A nanobody against a DUF1934 domain-containing protein from Paenibacillus

Our target is a DUF1934 domain-containing protein from Paenibacillus: MSVWSPVKLQIHSVADGEKVNQQVVGEALRKGNALYIRYVEEEQLPGSEPIRNTVKITDHSVKLIRHGGVESEQTFEQGKRLPGFYRSPYSSFALSTDTKELSLSLSNLSGKISFSYDLYVFEEQSGQLSISIEIQEDQ

Our starting binder is a nanobody: QVQLVESGGGLVQAEGSLRLSCLVSGDIFGGYYMGWYRQAPGKQREFVARIENSAIIEYADSVRGRFTISKDNSKKTLYLQMGSLQPEDTAVYYCRLSPRTTYWGQGTQVTVSS

Modelled complex:
Amino acid sequence: MSVWSPVKLQIHSVADGEKVNQQVVGEALRKGNALYIRYVEEEQLPGSEPIRNTVKITDHSVKLIRHGGVESEQTFEQGKRLPGFYRSPYSSFALSTDTKELSLSLSNLSGKISFSYDLYVFEEQSGQLSISIEIQEDQ
Amino acid sequence: QVQLVESGGGLVQAEGSLRLSCLVSGDIFGGYYMGWYRQAPGKQREFVARIENSAIIEYADSVRGRFTISKDNSKKTLYLQMGSLQPEDTAVYYCRLSPRTTYWGQGTQVTVSS
């Protein structure tokens, strides 16, 4: 029986040299060859639904999926520039992410993932980012 | 606590330019979602521009190509460069900062004369 288990998440983001740290509660599930993490973003666009995140982690990739006030998918694989999208009430963009580093250190439902990448909006580089997520199973 | 102080509004002739500033004071700036909204008399507040945490920049259709949003992390300041201004751009312009608690500034008046 597949059951989502509660986890605590420490999310560290760096964009343009600025750091943002978040602590959120979420859930984790192993299904097939993937670890899934889900949580709700703290930000809510005015007049929009909350933004729900799903992180799908496999042996060699991370996929970030956002639903609600923002619809988005971004895929990260070491050394690859992969397509994605971003859609909000205001805009719709083709994205791509050129992943420079990807590090996965996971055991069961706990561990750490980190990745750094260049973000492209259509064909123009829009930023350089790094994200790390520390996952702790909540007993 | 966070305070947002807008400045740079005023009266300008059509086709003119203005640069709005939003100084963010307190413990929070950078990597957060930041944006500009405006409200003309008798109308609802409407979206103008925003910077999303992942460095995505969005504009309302009515200002795309004429306005530019930017930020200066060292000065904790969000900017809106407004060019080719038209009377329809007349409004009070508000700065907005997220996440956690949404913060709004008090607004700065922009009036564009024919």

Every structure we discuss is computer-generated, and every effect on binding is a prediction from those structures, with nothing measured. Residues are numbered sequentially along each chain, without antibody numbering.

The site spans several strands of the target and their connecting loops. One part is acidic, with E41, E42 and E43 leading into Q44, L45 and P46. Another offers aromatic rings and hydroxyls at Y86, S88, Y90, S91 and F93, with R66 nearby. At the start, the binder's CDR1 and CDR3 meet the acidic stretch, while CDR2 lies against the aromatic patch. Each candidate adds substitutions to the working design, the best binder so far, and is compared with it.

1. We evaluate S54N/E58D/P99S, and this binder is predicted to bind far more strongly than the starting design. In CDR2, the shorter D58 keeps hydrogen bonds to target S88 and S91 but gives up the one to Y86, while N54 makes only light contact. In CDR3, S99 forms a backbone hydrogen bond with target Q44. Serine has the amide hydrogen that proline lacks, which may help, though we cannot separate the substitutions. This becomes the working design.

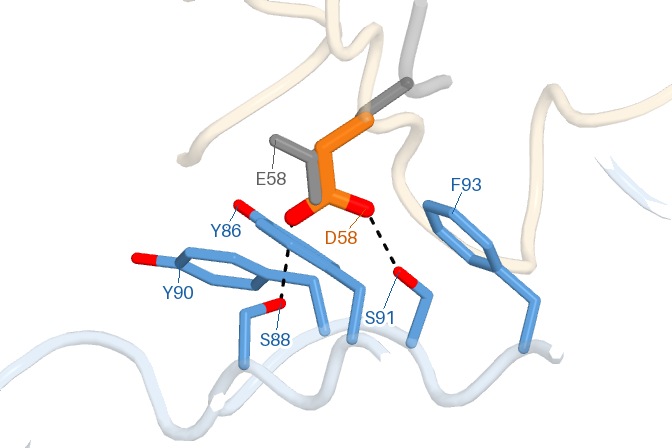
E58D beside target Y86, S88, Y90, S91 and F93, with the old side chain gray, the new one orange and the target's residues blue. Only one of the repeated predictions is pictured each time, with dashes for its possible hydrogen bonds; the text follows the consensus of the predictions, so the two can differ.

2. Y33D/R50K/S98Q is a predicted loss for binding. In CDR1, Y33 hydrogen-bonds to target E41 and R66 and rests against E43 and L45; aspartate holds none of these contacts. K50 loses the arginine's hydrogen bond to target Y86, and Q98 loses the serine's bond to the Q44 backbone. Any of these losses could contribute, and we keep the working design.

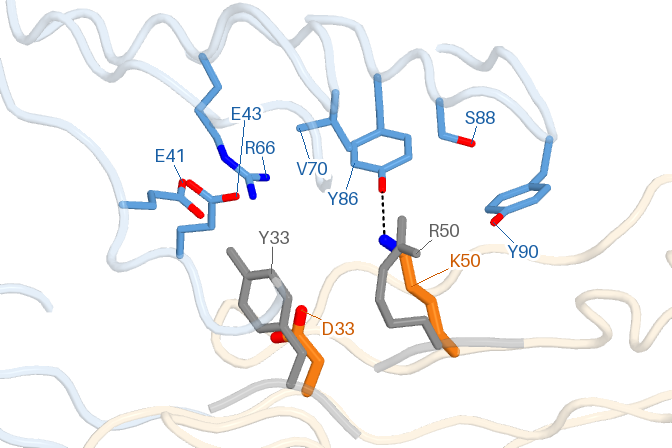
Y33D/R50K with target E41, E43, R66, V70, Y86, S88 and Y90.

3. If G30T/S98D/R100L is applied to the binder, predicted binding drops sharply. The complex cannot be modelled with confidence, so we know only what is removed: the salt bridge from R100 to target E42, and the hydrogen bond from S98 to the Q44 backbone. Making CDR3 more negative beside an acidic loop may be costly, but that is conjecture. Nothing is carried forward.

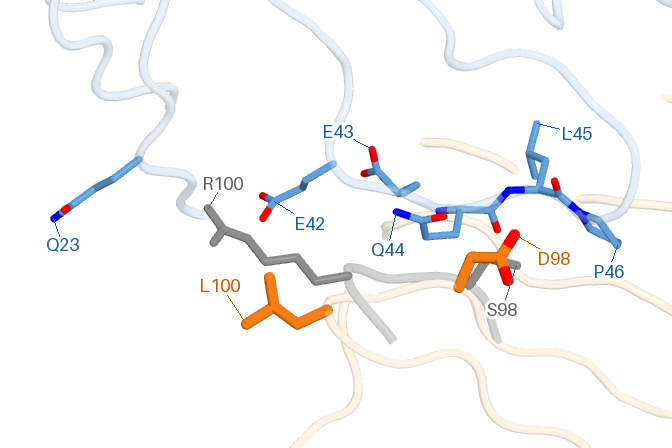
R100L/S98D laid onto the earlier design's pose, with target Q23, E42, E43, Q44, L45 and P46.

4. Introducing N53Y/Y59F/S98N is expected to lower binding to the target substantially. In CDR2, Y53 trades a hydrogen bond to target E43 for packing against V20, while position 59 stays peripheral. N98 bonds to target E43 in place of Q44, and the backbone bond from binder S99 to Q44 disappears. The new packing seems not to repay the disturbed polar contacts, so the working design stands.

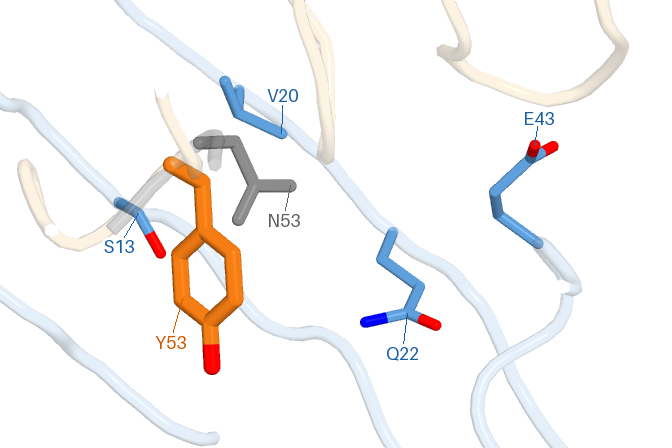
N53Y with target S13, V20, Q22 and E43.

5. For the binder carrying G31A/Y33F/N53R, the modelled association is strongly disfavored relative to the working design. R53 makes salt bridges with target E41 and E43, and A31 only grazes V20. F33 still packs, but without a hydroxyl it cannot bond to target E41 and R66. Binder Y32 and K71 also lose their polar contacts with target E18. These losses may outweigh the new charge pairing, and we set the candidate aside.

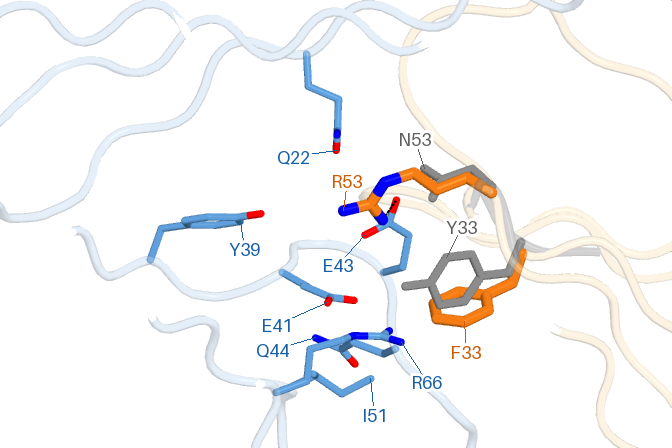
Y33F/N53R with target Q22, Y39, E41, E43, Q44, I51 and R66.

6. Per the model, G31I/Y33S/E52D probably lowers affinity for the target. I31 gains packing against target V20 and Q22, but S33 replaces the tyrosine's broad contact with a hydrogen bond to E43. In CDR2, D52 keeps the salt bridge to target R66, yet loses the bond to Y86 and sits close to the like-charged E43. Repulsion and the missing ring are both plausible costs. The working design is unchanged.

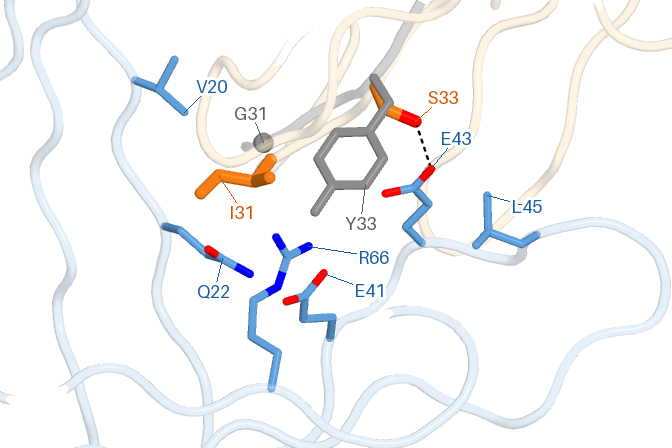
Y33S/G31I with target V20, Q22, E41, E43, L45 and R66.

7. We evaluate A55G/I57F/R100K, which is predicted to bind more weakly than the working design. K100 preserves the salt bridge to target E42, G55 gains a backbone hydrogen bond to S126, and F57 only brushes F93, as isoleucine does. Binder Y37 and R50 do lose their packing on target P46 and L45, but the contacts offer no clear explanation. We adopt none of these substitutions.

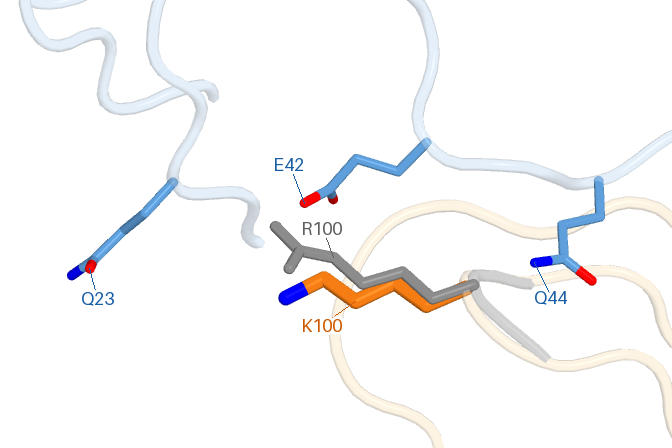
R100K with target Q23, E42 and Q44.

8. A55L/T102V is a predicted gain for binding. Alanine at 55 only skims the target, whereas leucine settles against A15, D16, G127 and L129. At the end of CDR3, V102 replaces a hydroxyl with a methyl group and packs against target Q44 and P46. Both substitutions put nonpolar side chains where contact was sparse, which probably offsets some packing and hydrogen bonding lost elsewhere. We carry both forward.

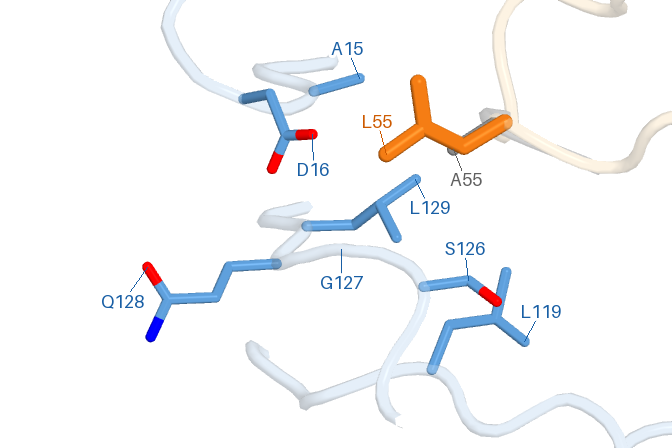
A55L with target A15, D16, L119, S126, G127, Q128 and L129.

9. If L55G/Y59F/R100S is applied, computed binding goes down a long way. Glycine vacates the surface that leucine covers around target A15 and L129. S100 gives up the salt bridge to target E42, and binder V102 stops packing on Q44. F59 remains as marginal as the tyrosine, so the shortened side chains at 55 and 100 are the likelier causes. We keep the working design.

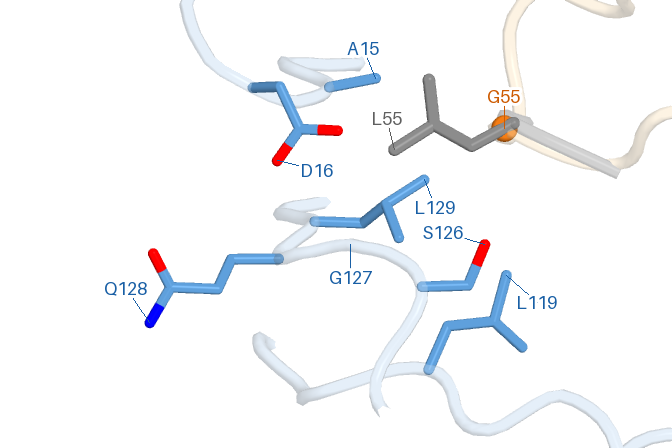
L55G with target A15, D16, L119, S126, G127, Q128 and L129.

10. Introducing N53R/I57P/S98D is predicted to raise binding to the target. R53 lies against target V20 and forms a salt bridge with E43, and P57 packs on V121. D98 gives up the hydrogen bond to target Q44. Binder Y32 now nestles against target E41, L45 and I51, while Y33 loses some contact. N53R and S98D each appeared in a weaker candidate, so their effects seem to depend on the accompanying residues. This combination becomes the working design.

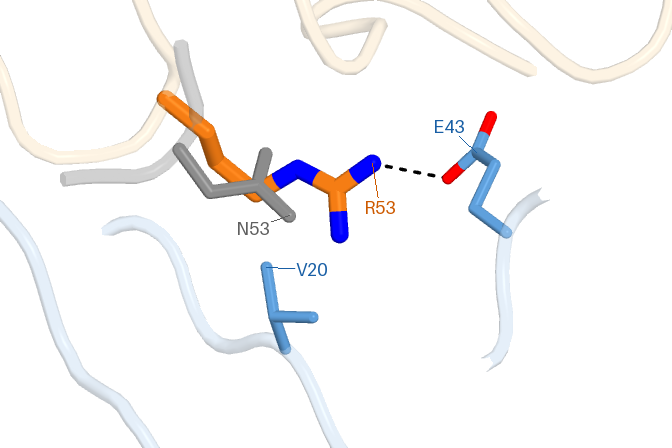
N53R with target V20 and E43.

11. For the binder carrying Y32F/I56N, predicted association is heavily disfavored relative to the working design. Y32 packs on target E41, E43, L45 and I51 and hydrogen-bonds to R66; phenylalanine retains only E43. In CDR2, I56 lies against target Y86, F93 and L95, whereas the polar asparagine retains only Y86. We infer that the hydroxyl helps seat the ring and that this hydrophobic patch prefers a nonpolar partner. Neither substitution is kept.

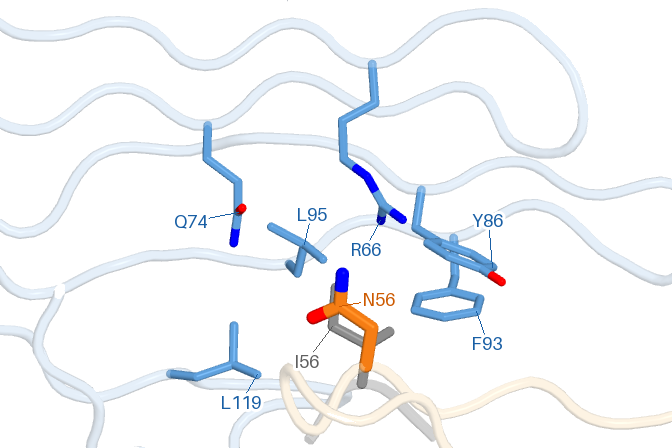
I56N with target R66, Q74, Y86, F93, L95 and L119.

12. Per the model, R50W/R100G probably lowers affinity by a wide margin. W50 keeps contact with target Y90 and adds L45, but G100 loses the arginine's packing and backbone hydrogen bond with E43. Binder Y32 also comes away from target E41, L45 and I51, perhaps crowded by the tryptophan. Both substitutions remove positive charge facing an acidic site, which may add to the cost. The working design stays.

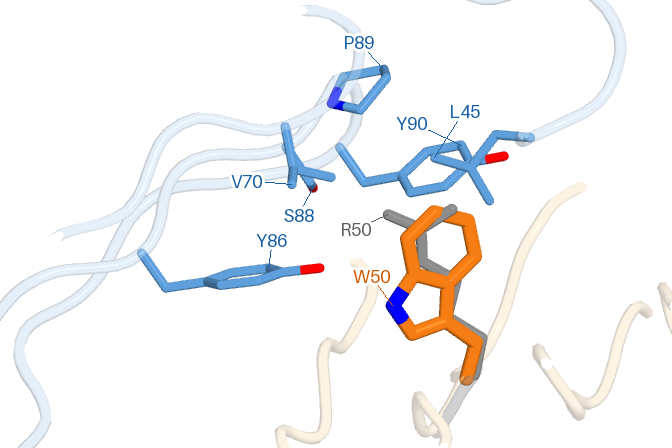
R50W with target L45, V70, Y86, S88, P89 and Y90.

13. We evaluate N54S/L55G/P57I, and this binder is expected to bind far more weakly than the working design. Position 54 makes little contact either way. G55 loses the leucine's packing and its backbone bond to target S126, and I57 loses the proline's contact with V121. The binder shifts, and its Y32 leaves target L45, I51 and R66. This stretch of CDR2 may help position the whole interface, and we leave it as it was.

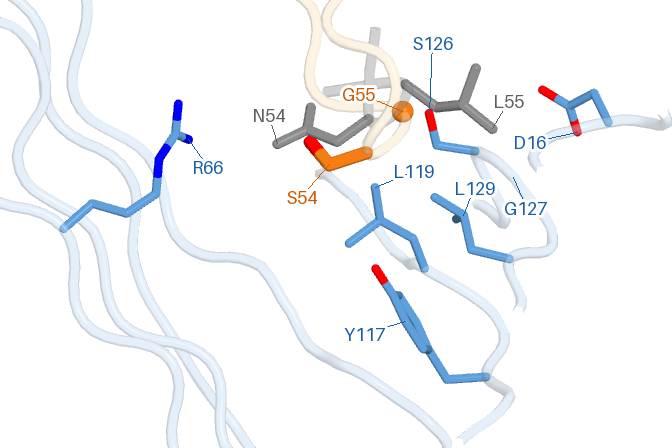
L55G/N54S with target D16, R66, Y117, L119, S126, G127 and L129.

14. Y32H/I56L/D58A is a large predicted loss for binding. H32 holds on to target E43 alone. L56 is still nonpolar, but its different branching gives contact with target Y86 and L119 while losing F93 and L95. A58 cannot make the aspartate's hydrogen bonds to target S88 and S91. With all these anchors altered together, we cannot apportion the loss, and we discard the candidate.

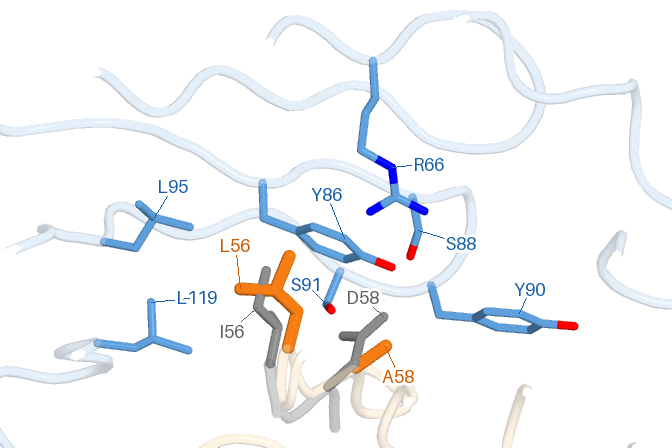
I56L/D58A with target R66, Y86, S88, Y90, S91, L95 and L119.

15. If Y32W/I56A/D98S is applied, modelled binding falls steeply. The binder shifts, and W32 lies against target V20 and Q22, perhaps too bulky for the tyrosine's place. The small A56 packs only on target F93. S98 gains a hydrogen bond to target E43, but binder R53 loses its salt bridge there. The lost packing at 32 and 56 is a plausible cause, and the working design remains.

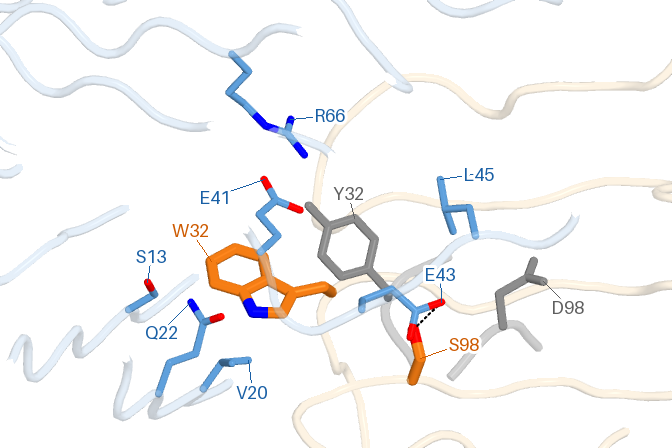
Y32W/D98S with target S13, V20, Q22, E41, E43, L45 and R66.

16. Introducing Y32L/R53F is predicted to lower binding greatly. L32 packs only on target E43 and has no hydroxyl to offer R66. F53 spreads across target S13, A15, E18, K19 and V20, but gives up the salt bridge to E43. That broader contact apparently cannot replace what tyrosine and arginine provide, so we keep both.

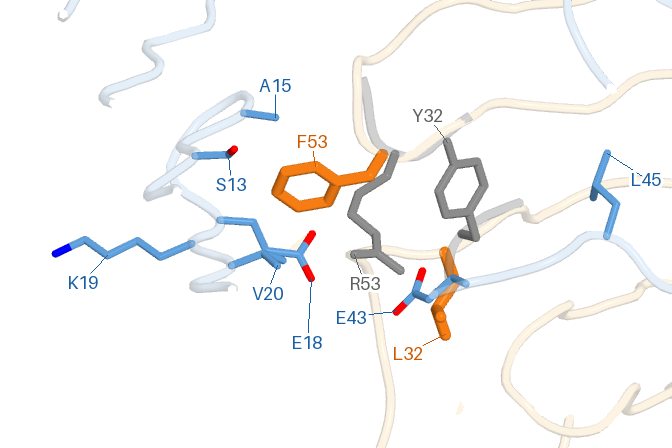
R53F/Y32L with target S13, A15, E18, K19, V20, E43 and L45.

The best design overall is candidate 10, carrying N53R/S54N/A55L/I57P/E58D/S98D/P99S/T102V. It has a confidently modelled interface and is predicted to bind far more strongly than the start: QVQLVESGGGLVQAEGSLRLSCLVSGDIFGGYYMGWYRQAPGKQREFVARIERNLIPDYADSVRGRFTISKDNSKKTLYLQMGSLQPEDTAVYYCRLDSRTVYWGQGTQVTVSS

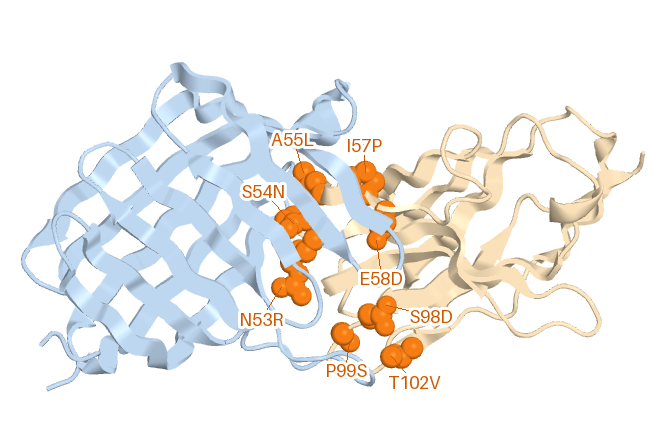
The whole final complex, with the target pale blue, the binder pale orange and the side chains that differ from the start as orange spheres.

So what does this target want? Remembering that no substitution was tested alone, the predictions favor a CDR2 with close nonpolar contacts: leucine at 55 against target A15 and L129, isoleucine at 56 against Y86, F93 and L95, and proline at 57 against V121. Around these, they favor glutamate at 52 for target R66 and aspartate at 58 for S88 and S91.

Along the target's acidic loop, they favor tyrosines at binder positions 32 and 33, with the hydroxyl of Y32 reaching target R66, arginine at 100, and valine at 102 against target P46. They also favor keeping arginine at 50 beside target Y90. Arginine at 53 pairs with target E43, but it is favored only in the combination that includes binder P57 and D98.

The predictions argue against candidates that replace either tyrosine or R100, put glycine at 55, change the size, shape or polarity of I56, or place aromatic rings at 50 or 53. A new contact appears to be worth little if existing anchors are lost along the way.